# Fitting a nanobody to the active-site face of thioredoxin

The surface this nanobody covers on thioredoxin is made largely of loops. A tryptophan sits beside the active-site cysteines, with a hydrophobic patch, an acidic aspartate and a stretch of exposed backbone nearby.

Target sequence: MEGKNTLPDNPGVPINLTDENFEEALKKYNVIVVDFWASWCMPCKMIAPVVENLAKKLQGKVVFGKLNVDECSGIPAKFNIMSIPTLIVFKNGSAADTFIGAMPEHVLEEKILAVIGD

Starting nanobody: EVQLVESGGGLVQPGGSLRLSCAASGREEIFRLMAWYRQAPGKGRELVAGISKNGITSYADSVKGRFTISRDNAKNTLYLQMNSLRPEDTAVYYCAARDTGSSDHDGPFDEDYDYWGQGTLVTVSS

A model of the two together, with the target as the first chain:
């Protein structure tokens, strides 16, 4: 069958992104924030609950995805990911802003909403 | 026998800079992951920065923008450039490395690292 794959229509939790489904996610979701992370990255683990909370809070407005840079090399290289955590806000398939490092939930929310022009 | 030896510590005034080095010996293969940890008096050991063999880095929030981790794979040497030093950066700094192998415990904690140096003292004081 065609590419009606495993990407959910309206997720309220961060979705797993890989080199294989990334471009489909950019086409499917008008606004998606991608969290580039690795298991050895302590600040990545510190912001994981922030990303989970925002995925629930902003469900229907902003989709969140997580991409493990130790398991995927293609997309991290394409976007020149050199430090983690890095979050990129994609708006209508294009990178709109990039945030590097961990931050409190309210700060991240403000930055994301500012990018999408709420 | 793998050994990690730190150097470059010392006494520096607030706002100053230091560059730490960690020379690895006892093997030719580069480590998958290397990191700097630090331990201030009366505190637990904390991760300062990590770097993969592919050069992807991660920094503790308290040092981001001021410290730069790097590695020279040809020399099997890890570096930490510390700028804009503050009194709270005073600590013993440790080099740590993880060998290639099973990743069952591939976390960010000190028990996840296989090799450790003896430490180098950094004191930031007037």
């Amino acid at each position: 069958m065609e590419g009606k794959n495993t990407l959910p229509d309206n997720p309220g939790v961060p979705i797993n992104l890989t080199d294989e489904n990334f471009e489909e996610a950019l086409k499917k979701y008008n606004v998606i924030v991608v969290d580039f992370w690795a298991s050895w990255c302590m600040p990545c683990k510190m912001i994981a609950p922030v990303v989970e909370n925002l995925a629930k809070k902003l469900q229907g407005k902003v989709v969140f995805g997580k991409l493990n840079v130790d398991e995927c090399s293609g997309i991290p290289a394409k976007f020149n990911i050199m430090s983690i955590p890095t979050l990129i806000v994609f708006k209508n398939g294009s990178a709109a802003d990039t945030f590097i490092g961990a931050m409190p939930e309210h700060v991240l929310e403000e930055k994301i909403l500012a990018v999408i022009g709420d | 026998e793998v050994q990690l030896v730190e150097s470059g510590g010392g006494l520096v005034q607030p706002g100053g800079s230091l560059r730490l080095s960690c020379a690895a010996s006892g093997r030719e293969e580069i480590f998958r992951l290397m990191a700097w940890y630090r331990q201030a008096p009366g505190k637990g050991r904390e991760l300062v920065a990590g770097i993969s063999k592919n050069g992807i880095t991660s920094y503790a929030d308290s040092v981001k923008g001021r410290f730069t981790i790097s590695r020279d794979n040809a020399k099997n040497t890890l570096y930490l450039q510390m700028n804009s030093l503050r009194p709270e950066d005073t600590a013993v700094y440790y080099c740590a490395a993880r060998d290639t192998g099973s990743s069952d415990h591939d976390g960010p904690f000190d028990e996840d690292y296989d090799y450790w140096g003896q430490g180098t003292l950094v004191t930031v004081s007037s």

Every structure and binding outcome here is a computational prediction, and none has been measured. Residues are numbered sequentially along each chain, without an antibody numbering scheme.

At the start, the binder's second binding loop, CDR2, supplies most of the contacts, including backbone hydrogen bonds from Thr57 to target Met82 and Ile84. Each mutant carries one or more swaps in the binder and is compared with its parent, the best design so far, called the incumbent.

## Asp106→Val

Binder Asp106, in CDR3, has no lasting contact with thioredoxin. Is the Asp106→Val mutant a stronger binder than the incumbent?

Prediction: No, weaker, so the starting design stays.

Val106 grazes target Ser39, and binder Arg32 gains a salt bridge to target Asp70. These contacts do not explain the decline.

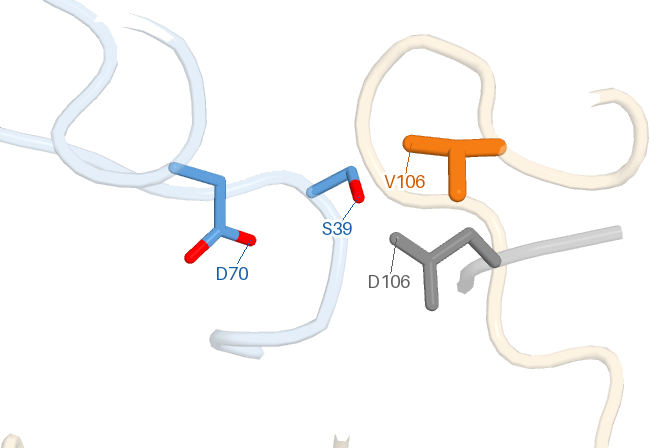
Asp106→Val near target Ser39 and Asp70, with the old side chain gray, the new one orange and target residues blue. Each close-up shows one of several predicted models, with close polar atoms joined by dashes; a bond that most other predictions lack is treated as absent in the text.

## Ser52→Leu

In CDR2, Ser52 only brushes target Trp40. Does Ser52→Leu compromise recognition of the target?

Prediction: No, recognition improves greatly, and this mutant becomes the incumbent.

Leu52 rests against target Trp40 and Val69. The pose shifts, binder Ile56 reaches target Ile81, and binder Arg32 forms a salt bridge with target Asp70. Leucine probably fills a hydrophobic space that the small, polar serine leaves open.

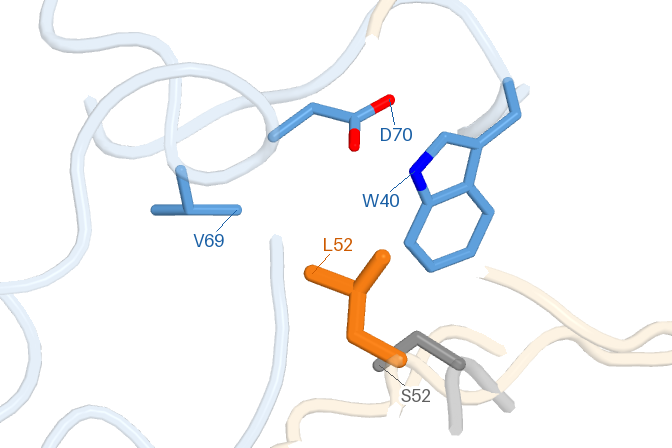
Ser52→Leu with target Trp40, Val69 and Asp70.

## Thr100→Ser

Thr100, in CDR3, makes no consistent contact with the target. Does the Thr100→Ser mutant bind less well than the incumbent?

Prediction: No, about as well. The swap is not kept.

Ser100 finds no partner either, so the lost methyl group seems to matter little.

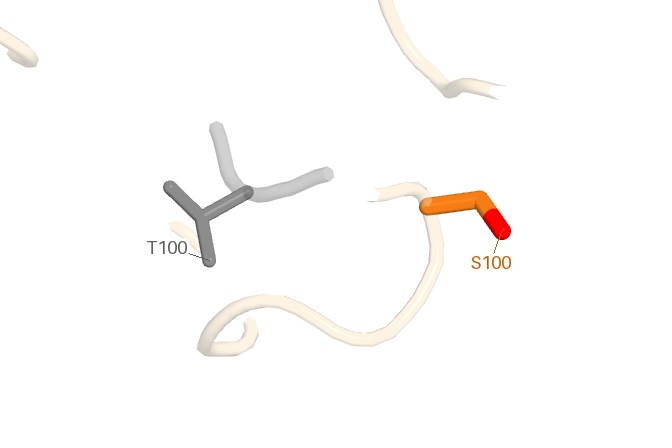
Thr100→Ser, with the old binder laid onto the new pose and no target residue close enough to draw.

## Arg32→Tyr

Arg32, in CDR1, holds target Asp70 through a salt bridge and a hydrogen bond to its backbone. Does Arg32→Tyr favor or disfavor binding?

Prediction: It strongly disfavors binding, and arginine stays.

The mutant cannot be placed reliably on the target. Tyrosine has no positive charge to offer the aspartate, which is a likely cause.

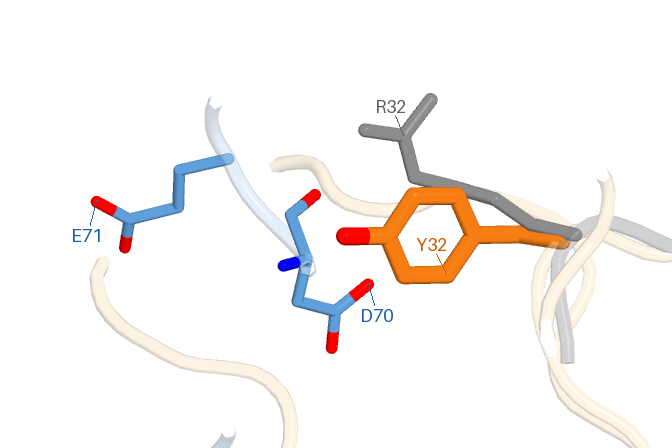
Arg32→Tyr laid onto the earlier design's pose, beside target Asp70 and Glu71.

## Leu52→Phe

The incumbent's Leu52 lies against target Trp40 and Val69. Which way does affinity move with Leu52→Phe?

Prediction: Sharply downward, so leucine remains.

Phe52 meets target Ala38, Trp40 and Asp70 but gives up Val69. Both side chains are hydrophobic, suggesting that the site suits a branched shape better than a broad, flat ring.

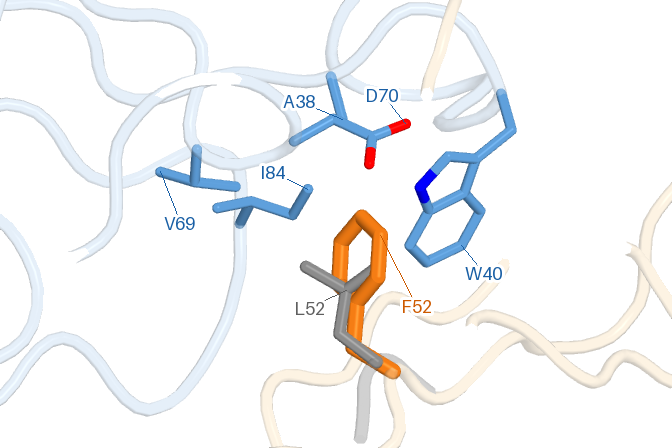
Leu52→Phe among target Ala38, Trp40, Val69, Asp70 and Ile84.

## Leu33→Trp + Gly101→Ile + Glu111→Gln

Leu33, in CDR1, leans on target Trp40. In CDR3, Gly101 skims target Asp70 and Glu111 has no regular partner. Is binding enhanced by Leu33→Trp + Gly101→Ile + Glu111→Gln?

Prediction: No, it is greatly diminished, and all three swaps are dropped.

No dependable pose emerges. Added bulk near target Trp40 or Asp70 could be responsible, but no single swap can be blamed.

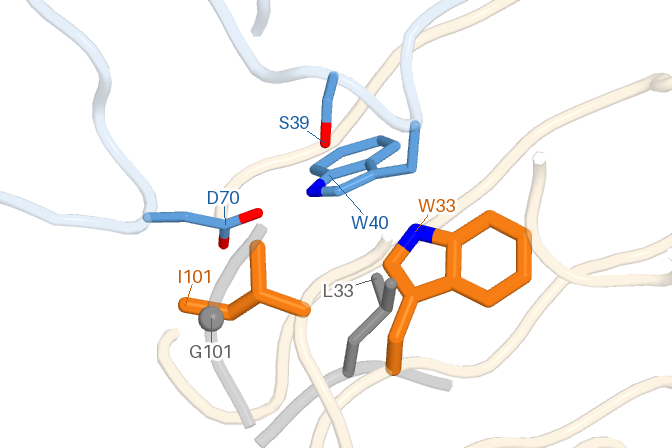
Leu33→Trp + Gly101→Ile with target Ser39, Trp40 and Asp70.

## Phe109→Gly

Phe109, in CDR3, makes only glancing contact with target Lys45. Is the Phe109→Gly mutant a stronger binder than the incumbent?

Prediction: No, roughly equivalent, and phenylalanine stays.

Gly109 lightly touches target Ser39 and Lys45. In this incumbent, the ring apparently contributes little.

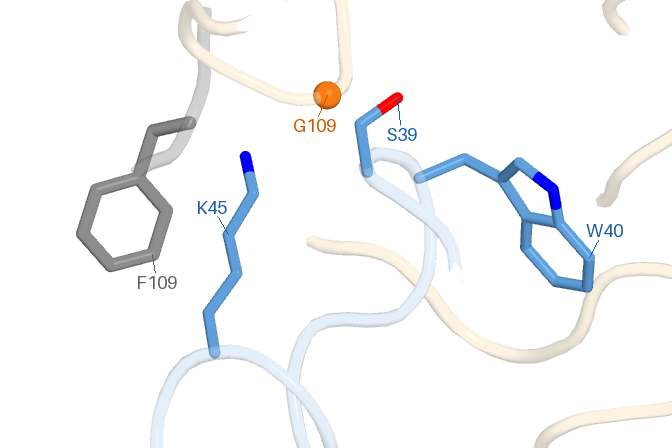
Phe109→Gly near target Ser39, Trp40 and Lys45, with the old binder laid onto the new pose.

## Gly50→Leu

Gly50, in CDR2, is just within reach of target Trp40. Does Gly50→Leu compromise recognition?

Prediction: Yes, severely. The incumbent stands.

Leu50 contacts target Cys41 and the pose shifts. Binder Asn54 gains a hydrogen bond to the backbone of target Val69, and binder Arg98 meets target Trp40. However, binder Leu52 and Ser58 both lose their packing against that tryptophan, and Ser58 also leaves Cys41. The new side chain seems to wedge a better arrangement apart.

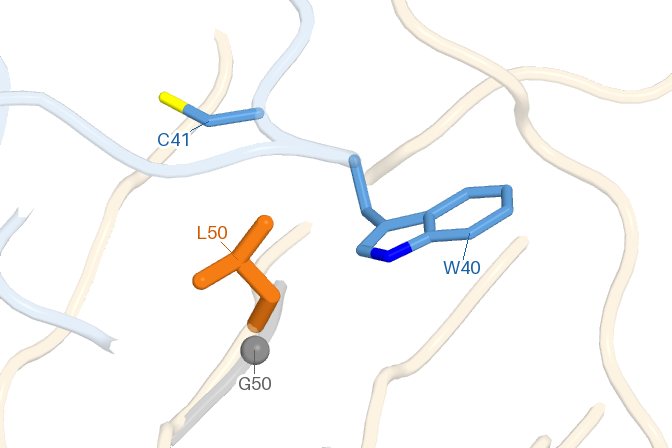
Gly50→Leu beside target Trp40 and Cys41.

## Gly50→Tyr

Binder Gly50 presents only backbone to nearby target Trp40. Does the Gly50→Tyr mutant bind less well than the incumbent?

Prediction: Yes, far less well, and it is set aside.

The modelled complex has no trustworthy arrangement. An aromatic ring can stack on tryptophan, but here it probably lacks the room.

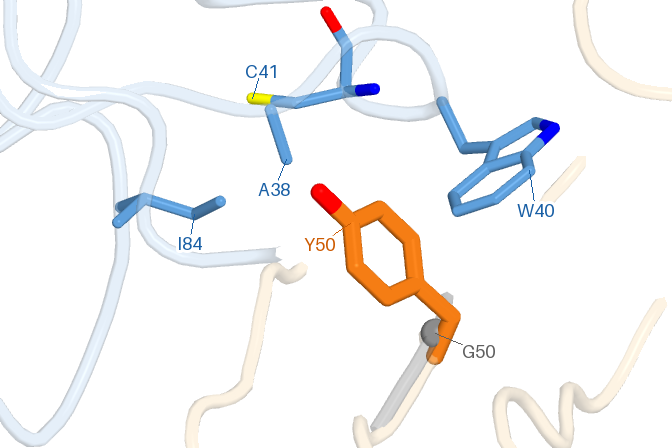
Gly50→Tyr with target Ala38, Trp40, Cys41 and Ile84.

## Gly50→Met

Methionine puts a flexible, unbranched chain where binder Gly50 grazes target Trp40. Is binding enhanced by Gly50→Met?

Prediction: No, it is much diminished, so glycine stays.

Met50 reaches target Cys41 and the pose shifts, giving binder Asn54 and Arg98 the same new contacts as with leucine. Binder Leu52 and Ser58 again come off target Trp40, and binder Arg32 loses its hydrogen bond to the backbone of target Asp70. Flexibility apparently cannot make up for the extra volume.

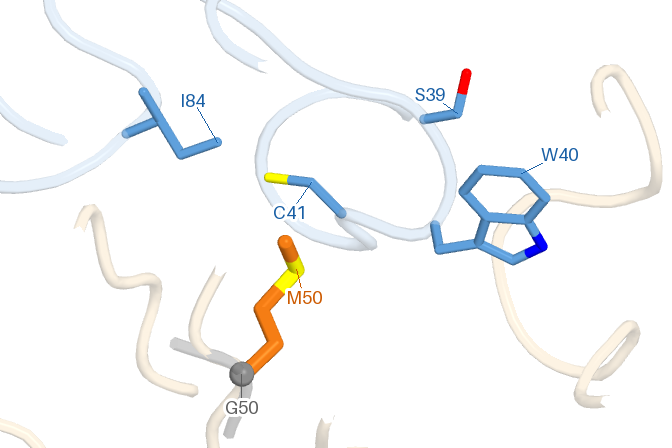
Gly50→Met with target Ser39, Trp40, Cys41 and Ile84.

## Ile56→Gln

Ile56, in CDR2, nestles among target Val69, Ile81, Ser83 and Ile84. In which direction does Ile56→Gln move affinity?

Prediction: Steeply downward, leaving the incumbent in place.

The mutant's position on the target is uncertain. Burying a polar amide in this mostly hydrophobic patch would probably cost hydrogen bonds to water without replacing them.

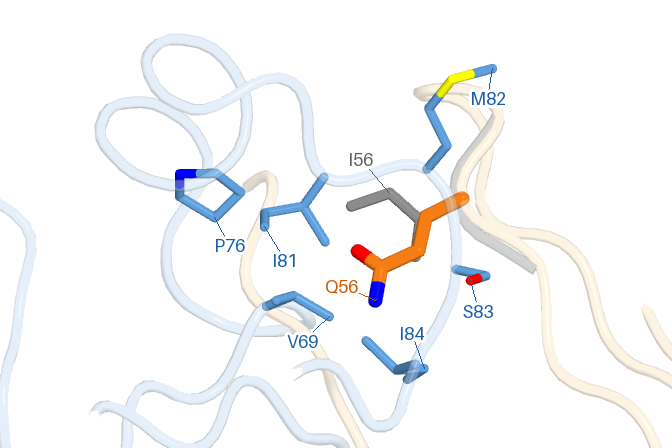
Ile56→Gln laid onto the earlier design's pose, among target Val69, Pro76, Ile81, Met82, Ser83 and Ile84.

## Ser58→Tyr

Ser58, in CDR2, sits against target Trp40, Cys41 and Ile84 and hydrogen bonds to the Ile84 backbone. Does Ser58→Tyr enhance binding?

Prediction: No, binding is greatly diminished, and the swap is discarded.

No convincing pose is found. A space that encloses serine so closely is probably too small for tyrosine.

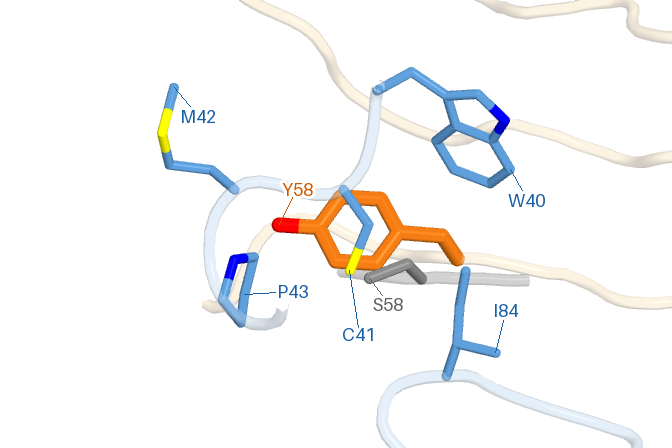
Ser58→Tyr with target Trp40, Cys41, Met42, Pro43 and Ile84.

## Ser58→Thr

Threonine keeps the hydroxyl that binder Ser58 offers the backbone of target Ile84, and adds a methyl group. Is the Ser58→Thr mutant a stronger binder than the incumbent?

Prediction: No, much weaker. The incumbent is unchanged.

Again the binder cannot be placed with confidence. Even one extra branch may crowd the site.

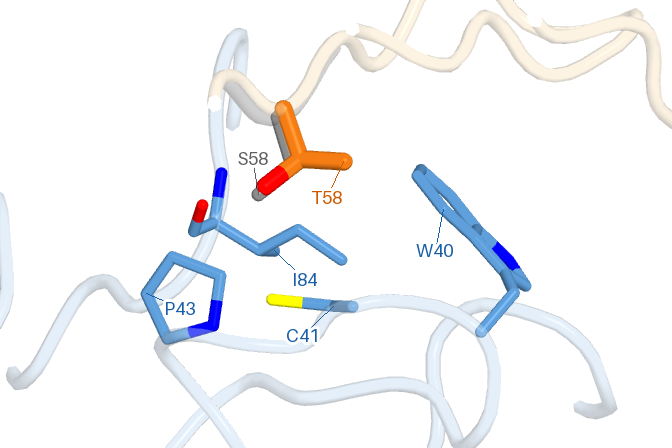
Ser58→Thr laid onto the earlier design's pose, near target Trp40, Cys41, Pro43 and Ile84.

## Ser58→Ala

Alanine removes the hydroxyl from binder Ser58, where it sits among target Trp40, Cys41 and Ile84. Does Ser58→Ala compromise recognition?

Prediction: No, recognition improves. The new incumbent carries both Leu52 and Ala58.

Ala58 keeps all three packing partners while giving up the hydrogen bond. Together with the tyrosine and threonine results, this suggests a tight, mostly nonpolar site where that bond does not repay the cost of burying a hydroxyl.

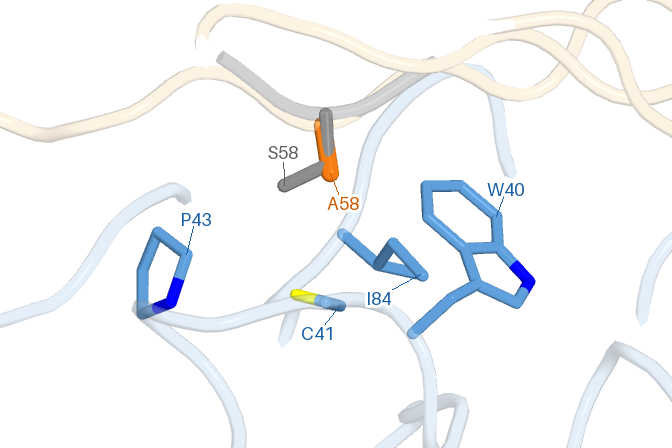
Ser58→Ala with target Trp40, Cys41, Pro43 and Ile84.

## Gly50→Phe

With Ala58 in place, binder Gly50 still makes marginal contact with target Trp40. Does the Gly50→Phe mutant bind less well than the incumbent?

Prediction: Yes, far less well, so glycine is retained.

No reliable pose results. Like leucine, tyrosine and methionine, phenylalanine probably takes up space the target needs for a close approach.

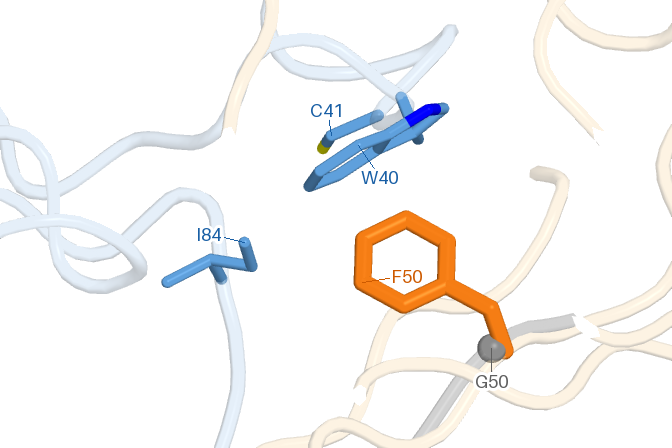
Gly50→Phe beside target Trp40, Cys41 and Ile84.

## Ile56→Leu

Binder Ile56 contacts target Val69, Ile81, Ser83 and Ile84, and leucine has the same atoms with a different branch point. Does Ile56→Leu favor or disfavor binding?

Prediction: It strongly disfavors binding, and isoleucine stays.

Leu56 keeps target Val69, Ile81 and Ile84 but loses Ser83. That small difference hardly explains so large a drop, though it hints that exact shape matters alongside hydrophobicity.

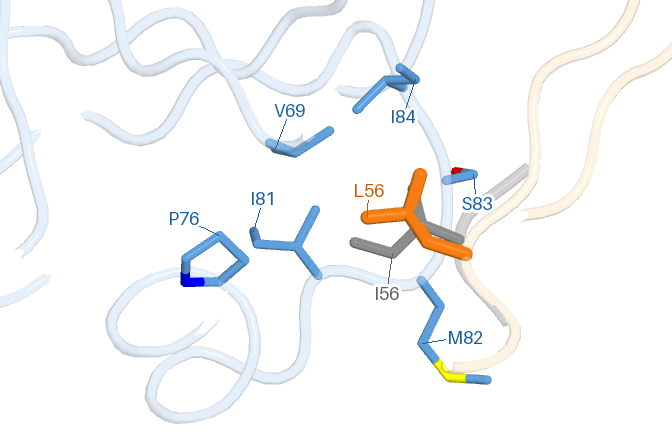
Ile56→Leu among target Val69, Pro76, Ile81, Met82, Ser83 and Ile84.

## Arg98→Ser + His105→Asp + Gly107→Asp

In CDR3, Arg98 forms a salt bridge with target Asp70, while His105 and Gly107 have no persistent target contacts. Which way does affinity move with Arg98→Ser + His105→Asp + Gly107→Asp?

Prediction: Upward, and all three swaps are carried forward.

None of the new residues holds a steady contact with the target. Elsewhere, binder Phe109 settles against target Trp37 and Ser39, and binder Arg32 trades its hydrogen bond to the backbone of target Asp70 for packing against that residue. The swaps may act indirectly by reshaping CDR3, but their separate contributions are unknown.

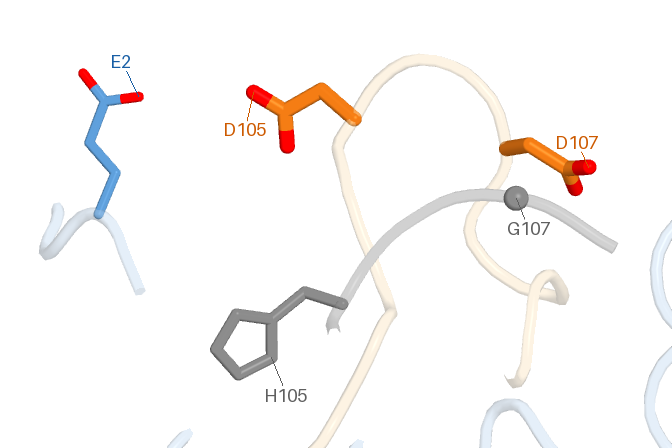
His105→Asp + Gly107→Asp with target Glu2, the old binder laid onto the new pose.

## The best design

The overall best is Ser52→Leu + Ser58→Ala + Arg98→Ser + His105→Asp + Gly107→Asp. It is predicted to bind far better than the starting nanobody, through a confidently modelled interface.

Final sequence: EVQLVESGGGLVQPGGSLRLSCAASGREEIFRLMAWYRQAPGKGRELVAGILKNGITAYADSVKGRFTISRDNAKNTLYLQMNSLRPEDTAVYYCAASDTGSSDDDDPFDEDYDYWGQGTLVTVSS

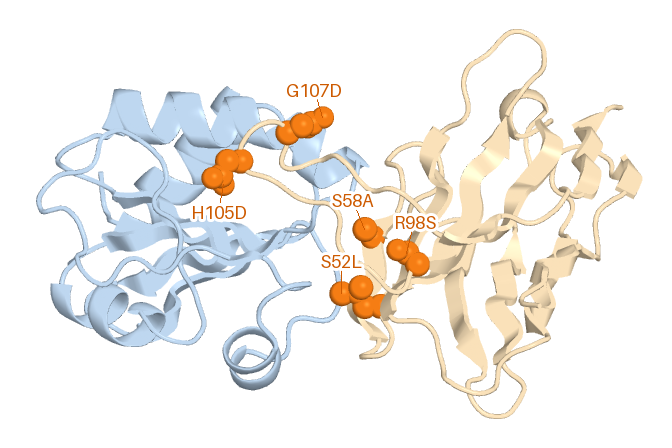
The whole final complex, with the target pale blue, the binder pale orange and side chains that differ from the start as orange spheres.

## What thioredoxin wants from a binder

The predictions favor a closely fitted hydrophobic core. Binder Leu33, Leu52 and Ala58 surround target Trp40, while binder Ile56 covers target Val69, Ile81, Ser83 and Ile84. The preferred side chains are a medium-sized aliphatic one at binder position 52, isoleucine at 56 and a very small nonpolar one at 58, with glycine leaving room at 50.

Polar contacts flank that core. Binder Thr57, which is never varied, pairs its backbone with target Met82 and Ile84, and binder Arg32 supplies a positive charge to target Asp70. CDR3 appears more adaptable. In the final model, its Pro108 lies on target Trp37, its Phe109 spans target Trp37, Ser39, Cys44, Lys45 and Ala48, and its Glu111 hydrogen bonds to target Ser39.

On the binder, the predictions argue against bulk at 50, anything larger than serine at 58, phenylalanine at 52 and tyrosine in place of Arg32. At 56, both a polar replacement and the seemingly conservative leucine fare poorly, so the core is expected to need a match in shape as well as chemistry.